# Substitutions in a minibinder against peptide deformylase 2

The target is peptide deformylase 2 from *Clostridium perfringens*.

Target sequence: MAVKKIVQIGHEALKKVSEPVKDVNEVKGLIQDLKDTLATVEGIGLAAPQIAVNKRVVYINFGDGENEYVLINPEVTGVSKETYEDYEGCLSYVMHEGLVERPRAVRIQALNEKGELKVYEAQDLLARCFLHEIDHLEGIMYVDRAKEMYELVEK

Starting binder sequence: MSSKEKEILAAARKARDEGASPEEISELLREKYREYAAEMSAEERRALLAAIRNGNFPYKEIKKMLGEYIAIDFLLSLHMALRRLNGGSAW

This is the structural model for those sequences.
């Protein structure tokens, strides 16, 4: 498929609520585009709105051979009572990070590439990653949740 | 794997052999890798990120020392630290 441009903060696609996928076979090309695009950058997650496609598809790959996720129509089904603050950044807002409060643990359900419903439970940074990427499907960027924003400088 | 990475892993193995908990070993690894990353150039940090992505990182051994959950959190923390030092974001 193709490497796509990662749209930046201000782009209208990042502000829209994405549409559910009705047939997983219709998004195979989109999934491949997300994989191809993420492979060209030093990132671990990419949501379809970040390549200007407003479908409810998220791709996550840590590059460890074990933590690779395709999430179609993901829904948060539970969160922990405990929350904590940590820094987040986004491929759609380069050179910036923000301090964001999120639940320490999360349960989600989503279809995989095969259309099978899976349940995922995660804590700490993985939970934060899931919630960050799912927010993109709601037109929410971490800057909308951040308590403080910081500009980074390359060292 | 660089000689510095070998030193870091050797320190982690020594701590494990001396009875350190997975949490203590994770803290040691985080500190050692943070120090190492800060001394690297941006190009060297990108090379380490690529090694992680391509499976040329000793994740299996680290997972054995830490257990799956702590190892995942360590790997993500390292990934974020390397990208932050390069002025980028990984999410």

All structures and binding outcomes described here are computational predictions, not measurements.

## 1. L49M

The starting design is the first reference, and a reference stands until a variant surpasses it. Binder L49, in helix 3, grazes target E42. With methionine, predicted affinity decreases. No reliable binding mode emerges, so the cause is uncertain.

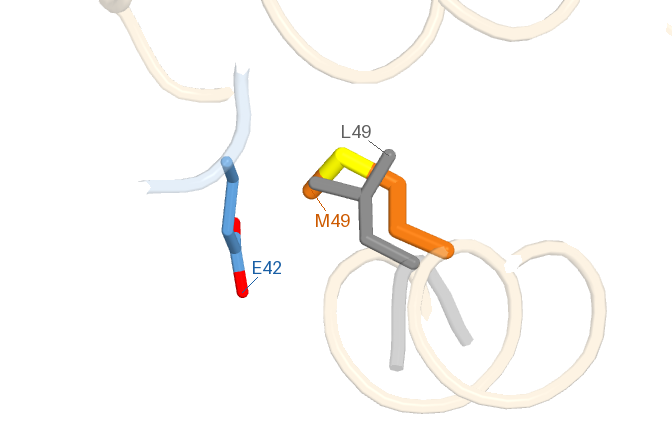
L49M beside target E42, with the old side chain gray, the new one orange and the target blue. The close-ups each come from a single predicted structure, whose polar contacts are dashed; only those that persist from model to model count as bonds in the text.

## 2. A90M

A90, in the binder's C-terminal loop, shares a backbone hydrogen bond with target I44. The variant scores below the reference. Its placement is uncertain, and the original contact does not explain the loss, since methionine offers the same backbone groups.

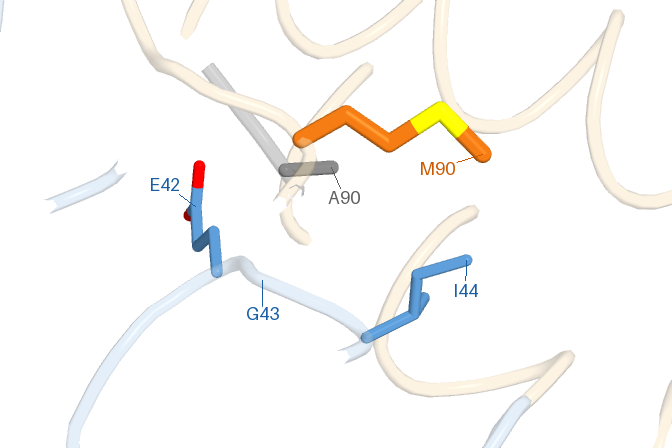
A90M with target E42, G43 and I44.

## 3. R84F

From helix 5, binder R84 lies against target E97 and L152 and forms a salt bridge with E97. Predicted affinity decreases sharply. The complex is poorly defined, but phenylalanine cannot pair with a carboxylate, which plausibly accounts for the drop.

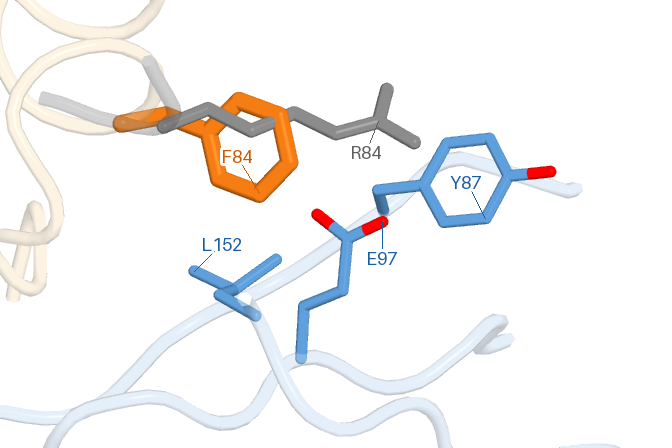
R84F with target Y87, E97 and L152.

## 4. S77I

Binder S77, also in helix 5, has only marginal contact with target L125. Isoleucine scores far below the reference. No dependable geometry results; a larger, β-branched side chain may crowd the helix against the target.

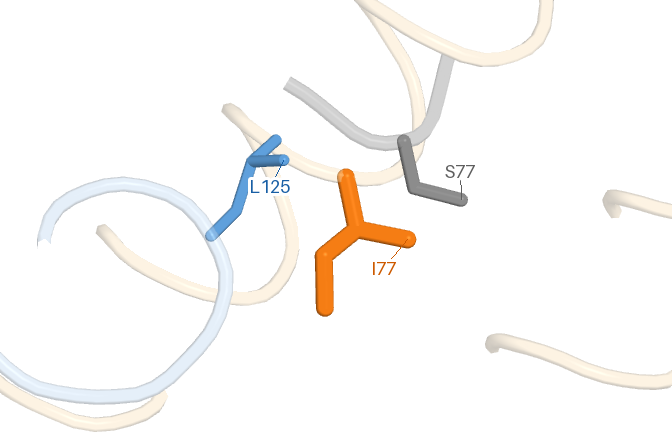
S77I beside target L125.

## 5. G87F

G87 in the binder's terminal loop skims target M95, L152 and E154. Phenylalanine brings a large decrease in predicted affinity. The new contacts are unresolved, though the loop may need glycine's small size or backbone freedom.

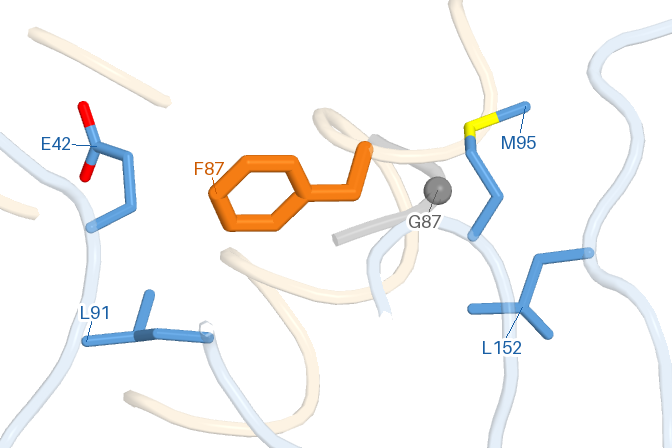
G87F with target E42, L91, M95 and L152.

## 6. N86L

At the end of helix 5, binder N86 lightly touches target E42 and E154. The leucine variant scores below the reference. It cannot be placed reliably, but a hydrophobic group probably suits these acidic neighbours less than an amide does.

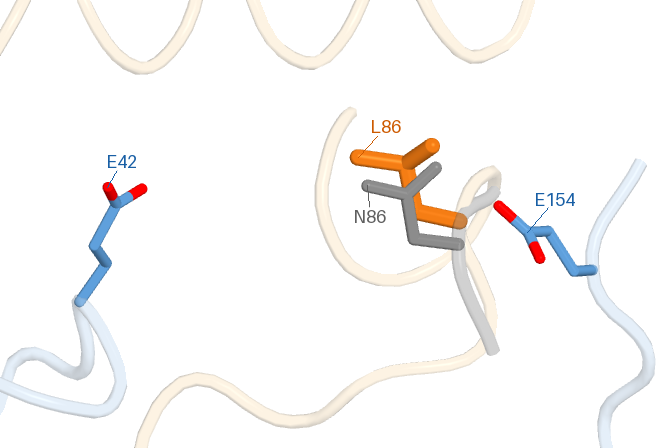
N86L with target E42 and E154.

## 7. L85T/G88I

Binder L85 makes a main-chain hydrogen bond with target K155, while G88 in the following loop brushes target L152. Predicted affinity decreases for the pair. The binding mode is unclear; either β-branched residue might distort the backbone, and their effects cannot be separated.

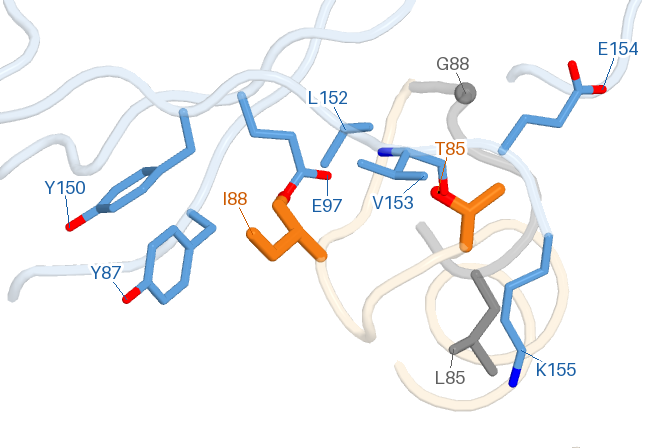
L85T/G88I with target residues including Y87, E97, L152 and K155.

## 8. H79S/M80T

In binder helix 5, H79 rests on target I44, whereas M80 has no consistent partner. This variant scores far below the reference. No trustworthy complex is obtained. Serine may leave I44 uncovered, or threonine may weaken the helix.

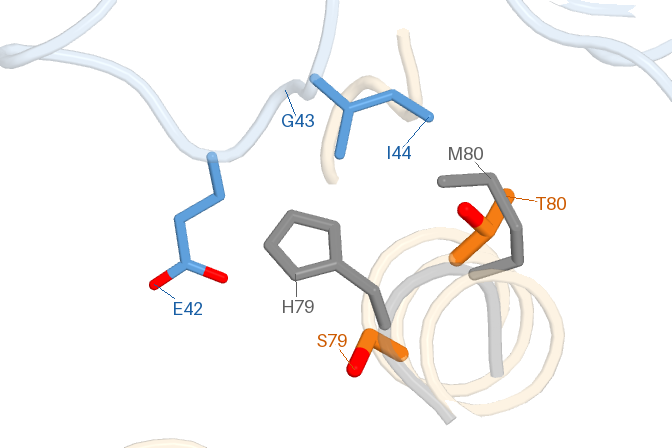
H79S/M80T with target E42, G43 and I44.

## 9. K63E

K63, in binder helix 4, forms a salt bridge with target E66. Reversing its charge greatly decreases predicted affinity. Although the variant's position is undetermined, the likely reason is that attraction becomes repulsion between two carboxylates.

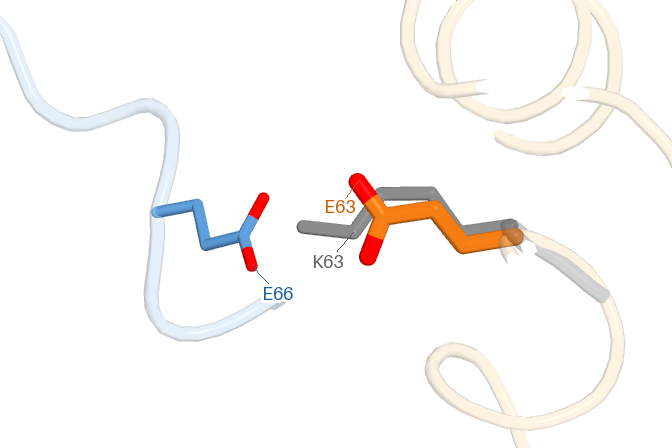
K63E near target E66, with the variant superimposed on the reference pose.

## 10. R45K/I72V

Binder R45 in helix 3 hydrogen-bonds to the backbone of target K155, and binder I72 in helix 5 just reaches target F62 and N67. Together the substitutions score far below the reference. The interface is ill defined. Both side chains become shorter and may miss their partners, but neither can be blamed individually.

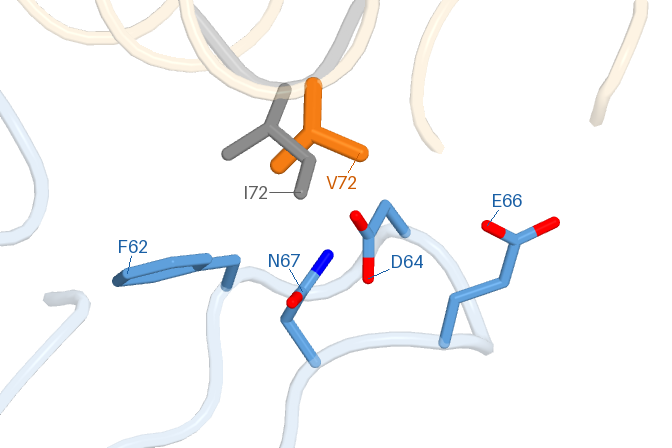
I72V with target F62, D64, E66 and N67.

## 11. L49A

Alanine truncates binder L49, which makes glancing contact with target E42. Predicted affinity decreases steeply, and no clear binding mode remains. Since methionine also fares poorly, leucine's shape may help support helix 3 in a way its faint target contact does not reveal.

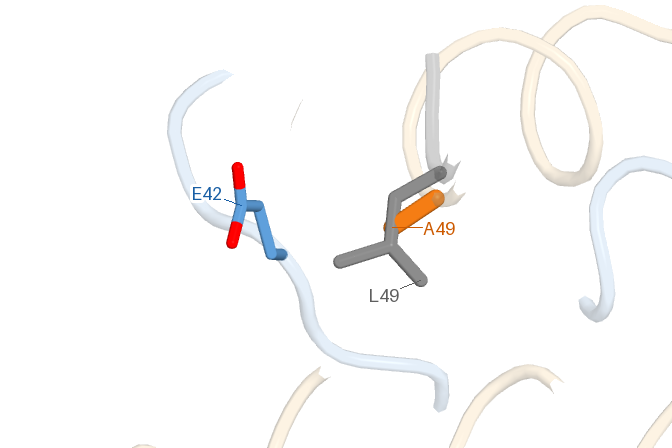
L49A near target E42, with the variant superimposed on the reference pose.

## 12. W91L

The binder's last residue, W91, nestles among target E88, G89, R128, C129 and H132 and shares a backbone hydrogen bond with target L91. Leucine scores far below the reference. Its contacts cannot be assigned, but it probably fills this pocket much less fully than the broad indole ring.

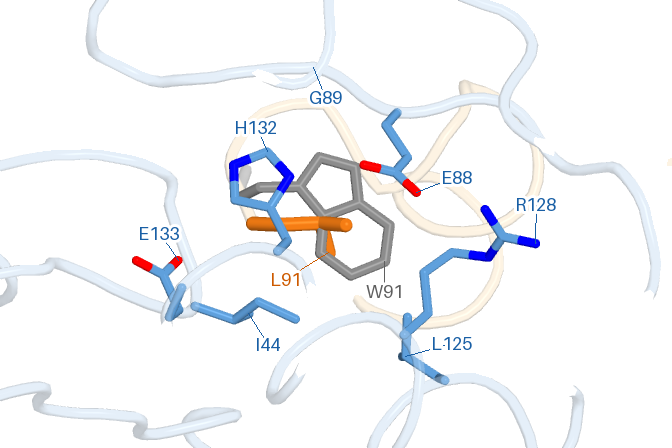
W91L with target residues including E88, G89, R128 and H132.

## 13. W91H

Histidine puts a smaller, polar ring where binder W91 meets target G89, C129, H132 and their neighbours. The decrease in predicted affinity is large. The geometry is again unreliable; aromaticity alone seems insufficient without enough hydrophobic surface.

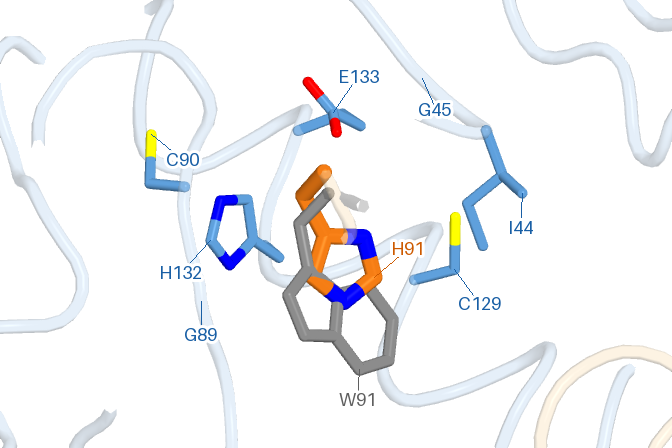
W91H with target residues including I44, G89, C129 and H132.

## 14. R83Y/A90M

Binder R83, in helix 5, leans on target E42 and hydrogen-bonds to its backbone, while binder A90 pairs with the backbone of target I44. Predicted affinity increases, and both substitutions enter the new reference.

Y83 covers target E42 and G43, with its hydrogen bond now going to the G43 backbone. M90 retains the bond to target I44 and adds packing against it. Because A90M alone is unfavorable, tyrosine evidently helps when methionine is present, perhaps by letting both settle against this target loop. Whether M90 itself contributes is untested.

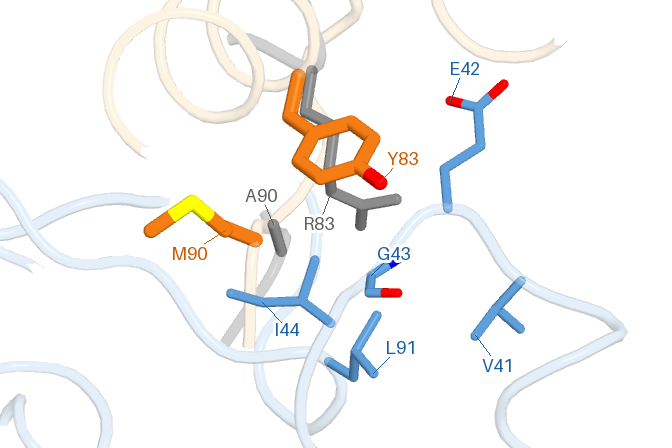
R83Y/A90M with target V41, E42, G43, I44 and L91.

## 15. Y83N

Asparagine replaces binder Y83, which lies over target E42 and G43 and bonds to the latter's backbone. The variant scores far above the reference and takes its place.

N83 hydrogen-bonds to the backbone of target E42. The ring's packing disappears, as does a contact between binder S89 and target L91, so the contacts alone do not explain the size of the gain. A compact amide may satisfy the target backbone with less crowding than tyrosine or arginine.

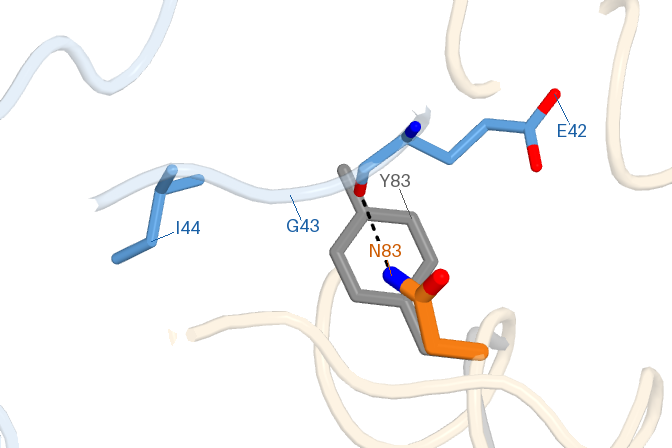
Y83N with target E42, G43 and I44.

## 16. W91F

In the reference carrying N83 and M90, binder W91 contacts target E88, G89, R128, C129 and H132. Predicted affinity decreases with phenylalanine, so tryptophan stays.

F91 occupies the same pocket but exchanges target G89 for I44. Binder S89 regains contact with target L91, while binder G87 loses a backbone hydrogen bond to target M95. The smaller ring may shift the whole loop, consistent with a pocket that prefers indole to all three replacements.

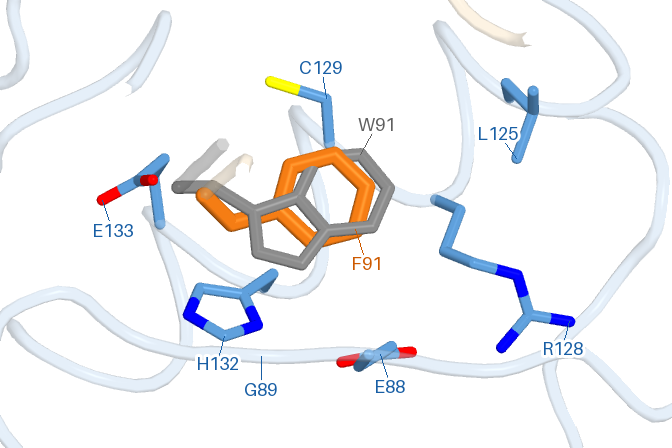
W91F with target residues including E88, G89, R128, C129 and H132.

## 17. Y69R

Binder Y69, early in helix 5, makes no persistent contact with the target. Arginine scores above the reference and is carried forward.

R69 lies against target Q123 and forms a salt bridge with target D124. The long cationic side chain probably turns an idle position into a useful one, and it may also offset repulsion between target D124 and nearby binder D73.

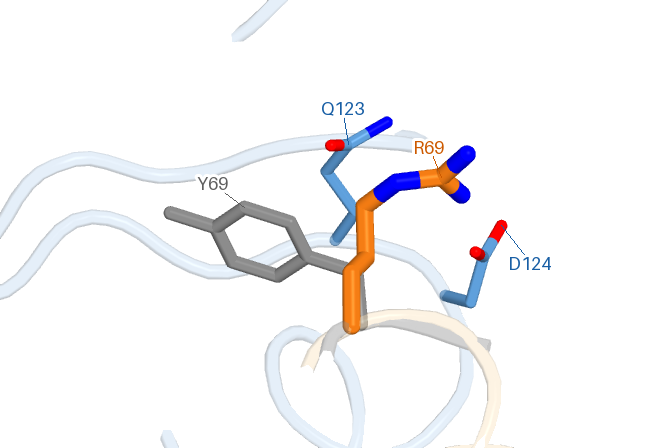
Y69R with target Q123 and D124.

## 18. G88P

G88, in the binder's terminal loop, touches target L152 only faintly. With proline, predicted affinity decreases greatly, and the reference is retained.

P88 finds no stable partner. Binder N83 and W91 gain packing against target E42 and I44, respectively. However, binder A42 and R84 lose contact with target E154 and Y87, and binder R45 loses its hydrogen bond to target K155. These scattered changes suggest that proline's constrained backbone reshapes the loop and disturbs the wider interface.

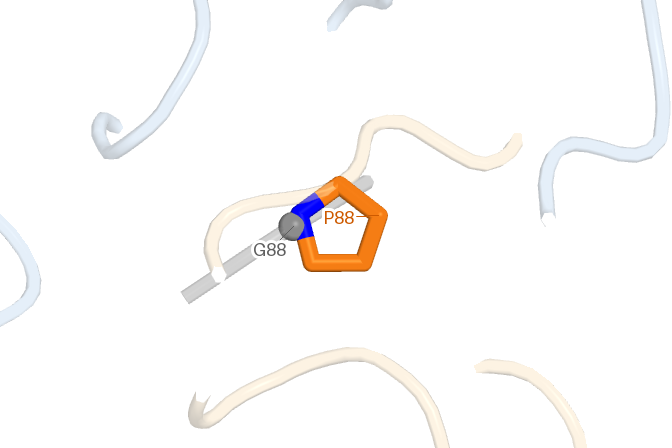
G88P, with no target residue near enough to be drawn.

## The final design and what the predictions favor

The best design is variant 17, which carries Y69R/R83N/A90M relative to the start and has far higher predicted affinity.

Final binder sequence: MSSKEKEILAAARKARDEGASPEEISELLREKYREYAAEMSAEERRALLAAIRNGNFPYKEIKKMLGERIAIDFLLSLHMALNRLNGGSMW

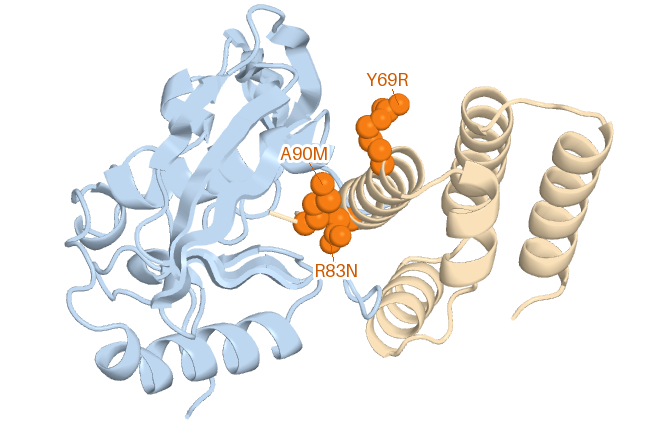
The final complex, with the target pale blue, the binder pale orange and the side chains of Y69R/R83N/A90M as orange spheres.

The predictions favor tryptophan at binder position 91, in the pocket around target C129 and H132, with glycines at 87 and 88 in the loop leading to it. Against target E42 to I44, they favor a short hydrogen-bonding amide at binder position 83, here accompanied by M90. Binder I72, L75, L76, H79 and M80 cover the hydrophobic surface of target I44, F62, L125 and L126, although none is tested alone.

Around this surface, the modelled interface favors positive charge: binder R46, K63, R69 and R84 pair with target E154, E66, D124 and E97, respectively. Binder R45 and R53 add hydrogen bonds to the target backbone.

On the binder, the predictions argue against losing the positive charge at 63 or 84, shrinking W91, or putting bulky or rigid residues in place of the loop glycines. Even the light contacts at L49, S77 and N86 score best with their original side chains, so a position that scarcely meets the target should not be assumed free to change.